Sequence changes at a nanobody interface with a bacterial-type effector binding domain

The target was a bacterial transcription activator effector binding domain-containing protein from Bifiguratus adelaidae; the sequence used may be one domain of it. The binder was a nanobody of 125 residues. All structures and outcomes described here were computed, not measured, and the predicted effects on binding may be mistaken. Residues are numbered sequentially along each chain.

Target sequence: MGYQIVDIPERHFLVNEVTIKDHHTSTWKPITDAAFSYLKQFADEAGVALKNETKLYPDDPSDVSLAEVRFWPGYRLADNADIRAIKSKIASTQVRPTSDLAKVDFKVVTLPKQKGAIAFHDAKVDSDGDGKSWGALWAALEGDQDWAMNSQQHLVYSMVRDGDRPEVGYDIVIPVIPKQ

Starting nanobody: QVQLQESGGGLVQAGGSLRLSCAASGGTLSKLNMGWFRQAPGKEREFVAASGRNAGNIYYADSVRGRFTISRDNAKNTVYLEMNSLKPEDTAVYYCAATYYRPFFPDSDDSWYFWGQGTQVTVSS

Co-folded model of the target and the binder:
């Protein structure tokens, strides 16, 4: 698995928090589709520009029960976005869920400037999911002699590249720090 | 690279017990999430049990809950599947699986990067 260590600027994301109670793969896609749909509805109504489609993973399933694991489908916000205005609009804009699969639980997440281990998941080649790409990246990072996962900013994420759709593929990102 | 080797399979009468072992090499078990899957003839591989690298996160398929116990011995770099009250429908090749960090959907093959070669369990009526 090819990966690169890159410098990542500070990034802001608008996300809809999801907790997937039973963690079965058959239920995940409808839940994430609903969560993205509510974000798009909010952004259209509130006049918020959405950039790259993302999925943020704040929790390690090893550390929390699967019923409590959080998952944050979302979008990157522009570097110059007015974050305070967006937060105010979250509080004042009504979005009506069309199902009980996902709720409306929006927030803005800011990730600091940091180094990341980045690999590309080719969704055209591996259309059954991205688990093999994540597994390969984790395994490669475990063997990396210079870099380790950042234990103080452990949120990992995927991000669709500019101009791409998720069916083409997307970057997967693990924040890293120097070993030792 | 992590390599996984299962052992302990065999032929057993219904109602009997077996203990499977999975020895890991090329990696440290305390950094690995470990799982067991099985595949019966003519069926898709299905999830059996998982043990997260942190001791509190153990998960079982409904079909084996209460009969099977996953455990690990980090000092021996080995994970176990203790199978009790075996039924003919438990007949399958049993696979050990592992991944570093975050098996986001433990019941999915896609969540597991390293796989053993399997060990046959046959439960006779």
């Amino acid at each position: 698995m090819g990966y690169q260590i890159v410098d990542i600027p500070e990034r802001h994301f608008l996300v809809n928090e999801v907790t997937i109670k039973d963690h079965h793969t058959s239920t995940w896609k409808p839940i994430t589709d609903a969560a993205f749909s509510y974000l798009k509805q909010f952004a259209d109504e509130a006049g918020v520009a959405l950039k790259n489609e993302t999925k943020l993973y704040p929790d390690d399933p090893s550390d929390v029960s699967l019923a409590e694991v959080r998952f944050w489908p979302g979008y990157r916000l522009a570097d110059n976005a007015d974050i305070r205005a967006i937060k105010s609009k979250i509080a004042s804009t009504q979005v009506r869920p069309t199902s009980d699969l996902a709720k409306v639980d929006f927030k803005v997440v800011t990730l600091p400037k940091q180094k990341g281990a980045i690999a590309f998941h080719d969704a055209k080649v591996d259309s059954d999911g991205d688990g093999k790409s994540w597994g390969a990246l984790w395994a490669a990072l475990e063997g990396d002699q210079d870099w380790a996962m950042n234990s103080q900013q452990h949120l990992v994420y995927s991000m669709v590249r500019d101009g791409d759709r998720p069916e083409v593929g997307y970057d997967i990102v693990i924040p890293v720090i120097p070993k030792q | 690279q992590v390599q996984l080797q299962e052992s302990g399979g065999g032929l057993v009468q219904a109602g009997g017990s077996l203990r499977l072992s999975c020895a890991a090499s090329g990696g440290t078990l305390s950094k690995l999430n470990m799982g067991w899957f099985r595949q019966a003839p003519g069926k898709e591989r299905e999830f059996v049990a998982a043990s997260g690298r942190n001791a509190g996160n153990i998960y079982y398929a409904d079909s084996v809950r209460g009969r099977f116990t996953i455990s690990r011995d980090n000092a021996k770099n080995t994970v176990y599947l203790e199978m009790n009250s075996l039924k003919p429908e438990d007949t399958a090749v049993y696979y050990c699986a592992a991944t570093y960090y975050r098996p986001f959907f433990p019941d999915s093959d896609d969540s597991w990067y390293f796989w053993g070669q399997g060990t046959q369990v046959t439960v006779s009526s």

In the starting model, the nanobody sat on three neighboring parts of the target. Its second binding loop (CDR2) lay along the target's Pro61–Leu66 segment, where Arg53 formed a salt bridge with target Asp60, and Asn54, Asn57 and Tyr59 hydrogen-bonded to target backbone. The long third loop (CDR3) supplied most of the remaining contacts. Its Tyr100, Tyr101 and Tyr113 lay against the target helix containing Gly135, Trp138 and Ala139, while Phe105 reached target His23, Thr25 and Trp28. From CDR1, Lys31 paired with target Glu142. This model served as the first template, and a candidate replaced it only if it ranked better.

1. The first candidate carried R53K + Y100H and was a poorer predicted binder than the template, which was retained. Lys53 kept the salt bridge with target Asp60 but lost arginine's hydrogen bond to target Ser62. His100 still touched target Trp138 and Glu142 but no longer reached Ala139. The smaller ring may have covered the helix less well, although the two substitutions were not separated.

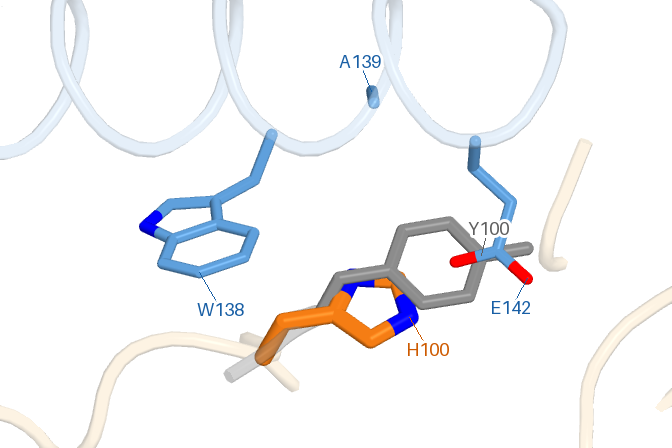
Close-up of Y100H with target residues Trp138, Ala139 and Glu142; the old side chain is gray, the new one orange and the target's residues blue. Throughout, dashed lines are the polar contacts of just the one model drawn; some don't hold up in repeat predictions, and the text doesn't count them.

2. P106Y + Y113V, both in CDR3, was predicted to be strongly damaging, and the template again stood. Tyr106 still rested on target Leu66, as the proline had. At position 113, the tyrosine had covered target Gly135, Ala136 and Ala139, whereas valine met only Gly135. Loss of the large aromatic side chain from the helix is a plausible cause, but the new tyrosine may have contributed.

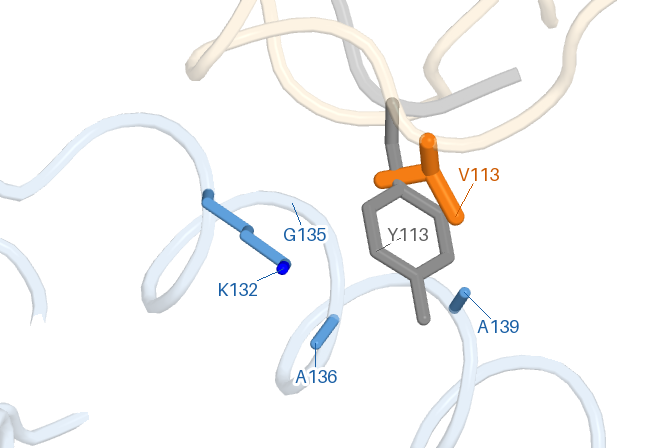
Close-up of Y113V with target residues Lys132, Gly135, Ala136 and Ala139.

3. Y101G + R102Y was predicted to be advantageous, and both substitutions were carried into the new template. Gly101 gave up nearly all of the contact Tyr101 had made with target Trp138. Arg102 had touched target Pro61 and Trp138; Tyr102 covered these as well as Asp59, Asp60 and Val156, and hydrogen-bonded to the backbone of His154. The broader contact of the new tyrosine probably outweighed what was lost at 101, though the pair was tested only together.

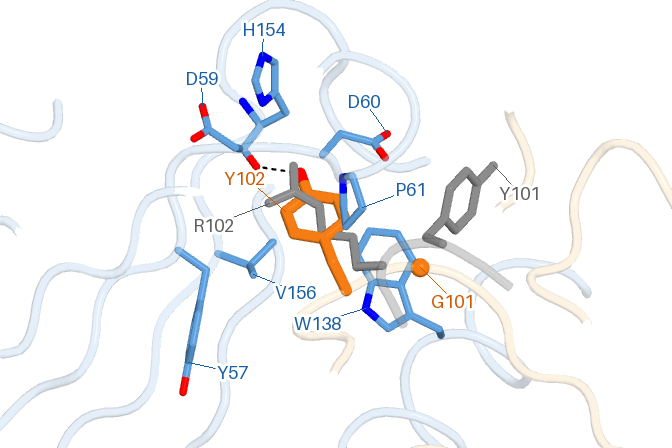
Close-up of R102Y and Y101G with target residues Tyr57, Asp59, Asp60, Pro61, Trp138, His154 and Val156.

4. R53K + F104G was predicted to destabilize the complex, so neither substitution was kept. In this model Lys53 touched target Ser62 but no longer paired with Asp60. Phe104 had made only marginal contacts with target His23, Pro61 and Leu66, and Gly104 made little more than a glancing one with Val69. Nearby, Tyr102 also lost its contacts with target Asp59 and Trp138. The missing charge pair and the missing aromatic side chain could each have contributed.

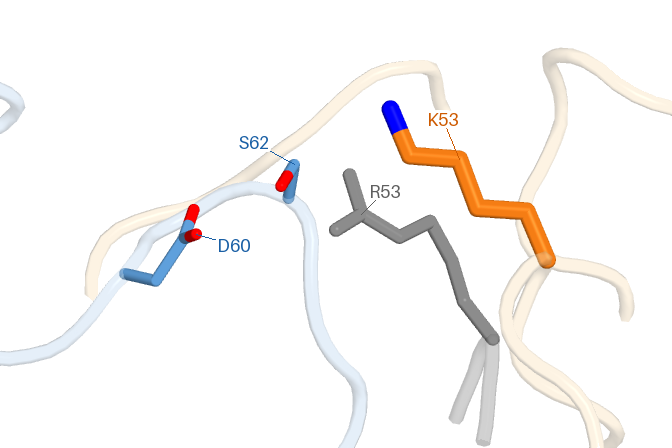
Close-up of R53K with target residues Asp60 and Ser62.

5. With Y59T + G101V, the candidate ranked below the template, which did not change. Val101 gained contact with target Trp134 and Trp138, so added contact alone did not bring a better prediction. Thr59, like the tyrosine in this template, had only marginal contact with the target. Meanwhile, Tyr102 lost its contacts with target Asp59 and Asp60 and its backbone hydrogen bond to Trp138. That disturbance may explain the result, but its source within the pair is unclear.

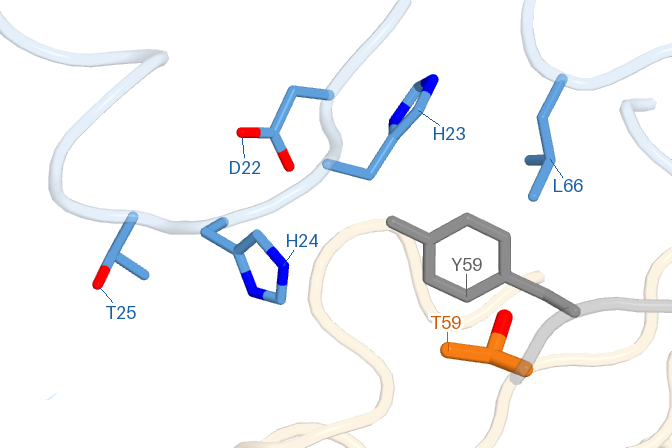
Close-up of Y59T with target residues Asp22, His23, His24, Thr25 and Leu66.

6. Y59I + Y113Q was a far poorer predicted binder, and the template was left as it was. Ile59 settled against target Leu66, a contact the tyrosine had lacked in this template. Gln113 hydrogen-bonded to the backbone of target Gly135 but lost contact with Lys132, Ala136 and Ala139. A polar, non-aromatic side chain probably suited this helix surface poorly, though Y59I cannot be excluded as a contributor.

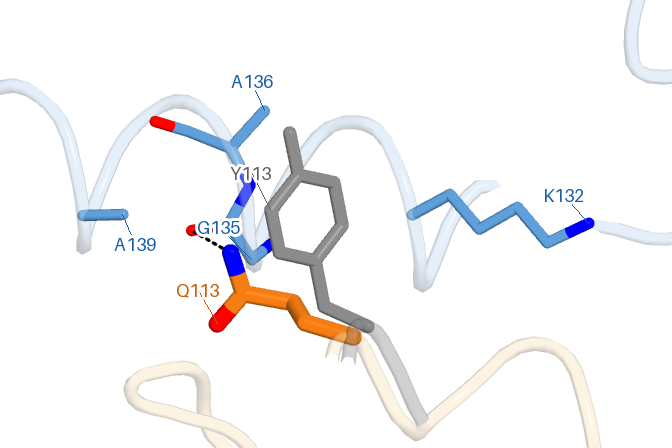
Close-up of Y113Q with target residues Lys132, Gly135, Ala136 and Ala139.

7. R53K + F105M was predicted to be tolerated, with no clear change in either direction, and the template was not replaced. Lys53 retained both the salt bridge with target Asp60 and the contact with Ser62. Met105 kept Trp28 and exchanged His23 for Thr25. Both replacements preserved the general character of the original side chain, positive at 53 and hydrophobic at 105, which may be why little changed.

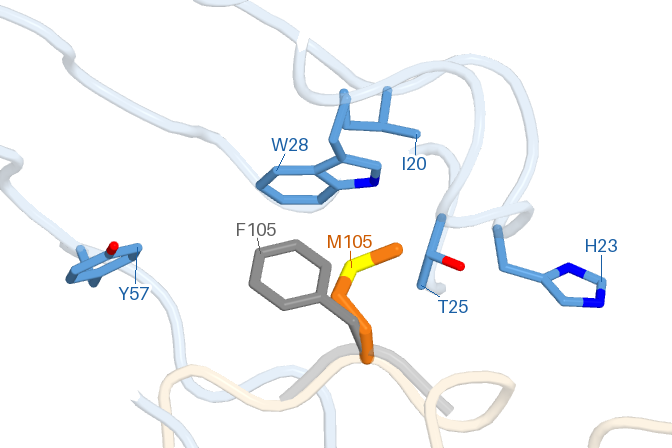
Close-up of F105M with target residues Ile20, His23, Trp28 and Tyr57.

8. G52Y + F104Y was a better predicted binder and became the template, adding both substitutions to Y101G + R102Y. Gly52 had made no steady contact; Tyr52 lay against target Pro61, Ser62 and Leu66. Tyr104 replaced marginal contacts with firmer ones to target Tyr57, Pro61 and Val69, and hydrogen-bonded to the backbone of Asp59. The two new tyrosines probably helped by covering more of this surface, but their shares cannot be separated.

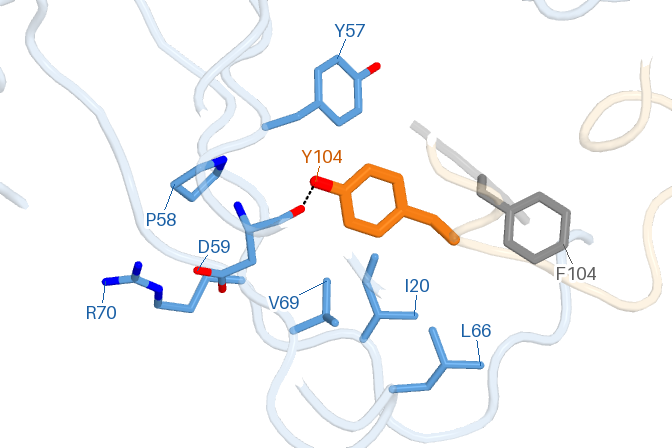
Close-up of F104Y with target residues Ile20, Tyr57, Pro58, Asp59, Leu66, Val69 and Arg70.

9. G101L + Y102P was predicted to be damaging, and the template kept Gly101 and Tyr102. Leu101 gained target Trp134 and Trp138. Pro102 still touched Pro61 and Trp138 and met Ser62, but lost Asp59, Asp60, Val156 and His154, including the hydrogen bond to the last. Losing the tyrosine's reach and polar group may have cost more than the leucine supplied.

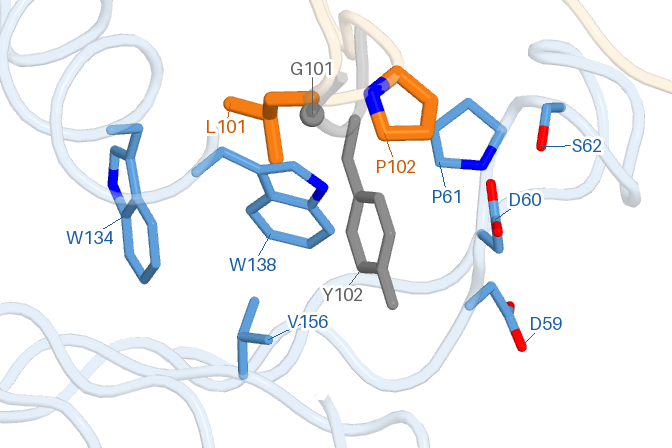
Close-up of Y102P and G101L with target residues Asp59, Asp60, Pro61, Ser62, Trp134, Trp138 and Val156.

10. Y59N + P106M ranked worse than the template, and neither substitution was adopted. In this template Tyr59 lay against target Leu66 and hydrogen-bonded to its backbone; Asn59 barely reached it. Met106 maintained the proline's contact with the same leucine. The small polar asparagine was probably a weak substitute for tyrosine, although an effect of P106M remains possible.

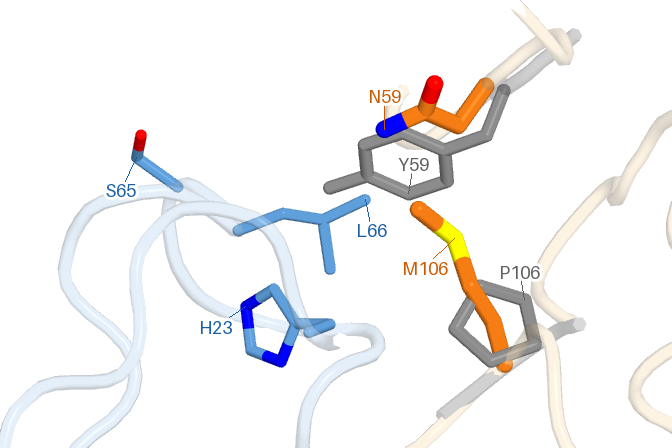
Close-up of P106M and Y59N with target residues His23, Ser65 and Leu66.

11. D110Y + Y113W was predicted to destabilize the complex severely, and the template was unchanged. Asp110 had hydrogen-bonded to the backbone of target Gly131 despite lying near the like-charged Asp130. Tyr110 removed that charge conflict, touched Gly131 and Lys132, and hydrogen-bonded to Asp128. Trp113 retained Gly135 and Ala136 but lost Ala139. Two bulkier side chains may have fitted poorly here, but the contacts do not fully account for so large a loss.

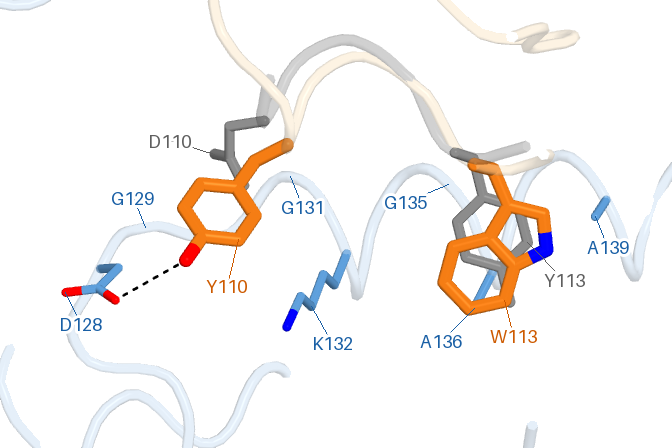
Close-up of Y113W and D110Y with target residues Asp128, Gly129, Gly131, Lys132, Gly135, Ala136 and Ala139.

12. N57T + Y113F produced no clear predicted change, and the template remained in place. Thr57 lost the hydrogen bonds Asn57 had made to the backbone of target Pro61 and Val64. Phe113 kept all of the tyrosine's contacts with Gly135, Ala136 and Ala139. Phenylalanine differs from tyrosine only by the hydroxyl group, so preserving the ring may have preserved most of that side chain's value.

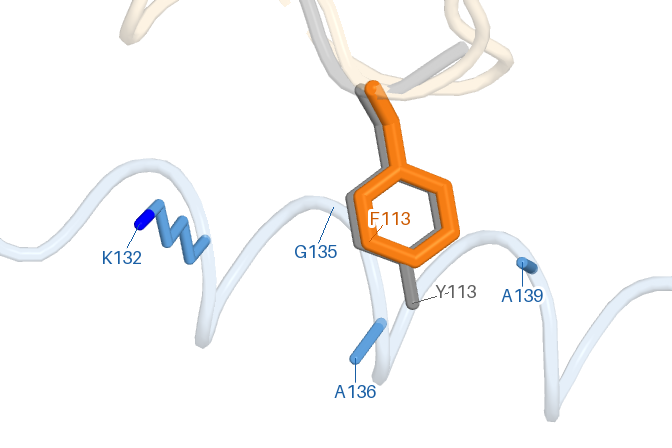
Close-up of Y113F with target residues Lys132, Gly135, Ala136 and Ala139.

13. Y52I + F114A was a poorer predicted binder, leaving Tyr52 and Phe114 in the template. Ile52 held on to target Pro61 and Ser62 but lost Leu66, and neighboring Asn54 lost its hydrogen bonds to Ser62 and Asp63. Phe114 had only grazed target Ala139, and Ala114 made no steady contact. The smaller side chain at 52 may have covered the loop less completely, but the pair leaves the cause open.

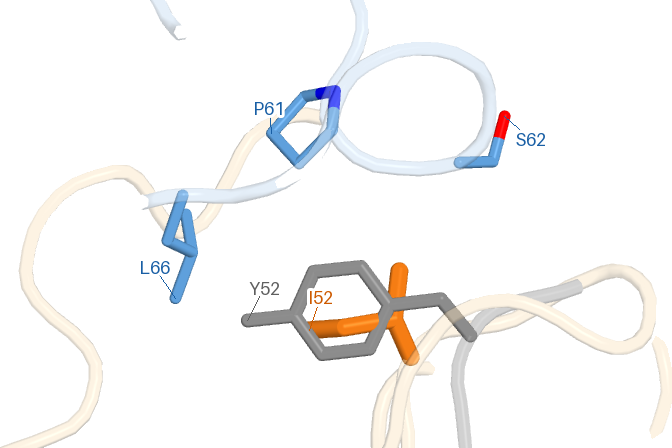
Close-up of Y52I with target residues Pro61, Ser62 and Leu66.

14. N57H + Y104V was predicted to be tolerated, again without a clear gain or loss, and was not carried forward. His57 hydrogen-bonded to the backbone of target Ser62 in place of Pro61 and Val64. Val104 kept Pro61 but gave up Tyr57, Val69 and the side-chain hydrogen bond to Asp59, while its own backbone hydrogen-bonded to His23. These exchanged contacts may have roughly balanced.

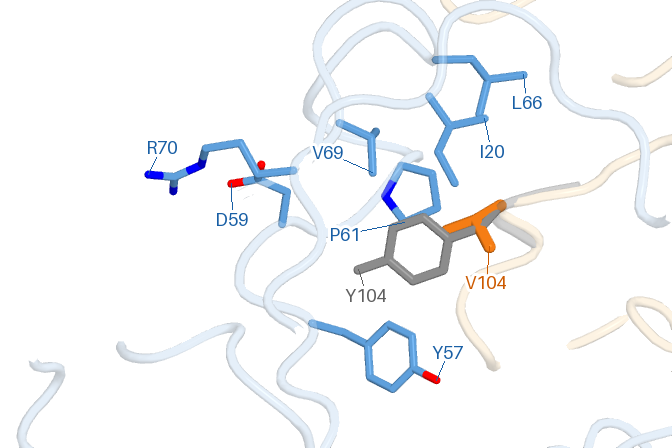
Close-up of Y104V with target residues Ile20, Tyr57, Asp59, Pro61, Leu66, Val69 and Arg70.

15. F105I + S108D ranked about level with the template, which therefore stayed the same. Ile105 kept target His24, Thr25 and Trp28 but lost Ile20 and His23. Asp108, like the serine, only grazed Thr25. Elsewhere, Asp107 gained hydrogen bonds to Thr25 and Asp110 a salt bridge with Lys132. These gains may have offset the smaller hydrophobic contact.

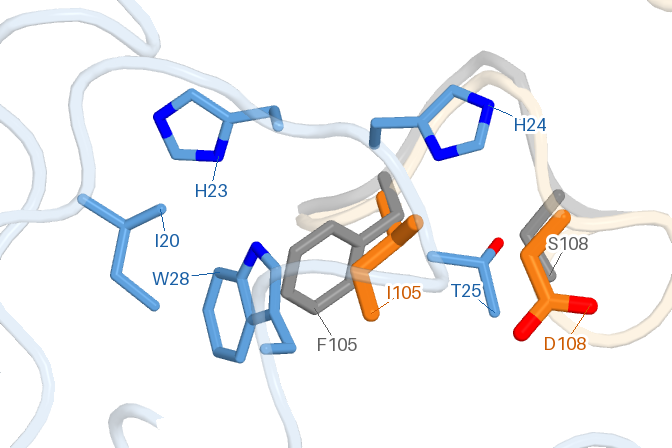
Close-up of F105I and S108D with target residues Ile20, His23, His24, Thr25 and Trp28.

The best design overall was thus the template formed in the eighth trial, carrying G52Y, Y101G, R102Y and F104Y. It was predicted to be a far better binder than the starting design, with a confidently modelled interface.

Final nanobody: QVQLQESGGGLVQAGGSLRLSCAASGGTLSKLNMGWFRQAPGKEREFVAASYRNAGNIYYADSVRGRFTISRDNAKNTVYLEMNSLKPEDTAVYYCAATYGYPYFPDSDDSWYFWGQGTQVTVSS

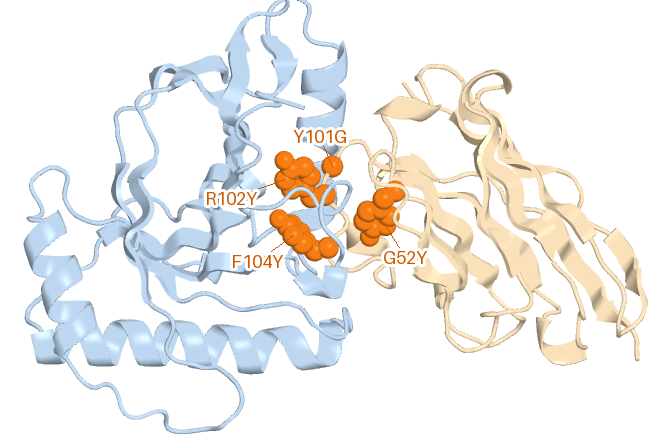
The whole final complex, with the target in pale blue, the binder in pale orange and the side chains that differ from the start as orange spheres.

What the predictions favored was a broad aromatic surface, supported by a few polar contacts. Against the target's Asp59–Leu66 stretch, tyrosines at 52 and 102 were preferred; isoleucine at 52 and proline at 102 appeared in poorer candidates. Position 104 favored a side chain with some bulk: tyrosine was in the best design and valine was tolerated, whereas glycine accompanied a loss. Tyr59 also seemed worth keeping, since threonine, isoleucine and asparagine all appeared in poorer candidates, though always with a second substitution.

Against the target's Gly135–Ala139 helix surface, position 113 favored a tyrosine- or phenylalanine-sized ring. Valine and glutamine accompanied large losses, as did tryptophan, though alongside D110Y. Tyr100 was best left in place on the present evidence, and glycine at 101 outranked larger side chains, again only in paired tests. Position 105, facing Trp28, needed a hydrophobic side chain but not necessarily an aromatic one.

A positive charge at 53 suited target Asp60; lysine was tolerated once, when its salt bridge survived, so arginine is the safer choice. Position 57 was permissive. At 106, proline remained the cautious option, because both replacements came in poorer pairs. The main things to avoid are shrinking the aromatic side chains at 102 and 113, and judging a substitution by its number of new contacts alone.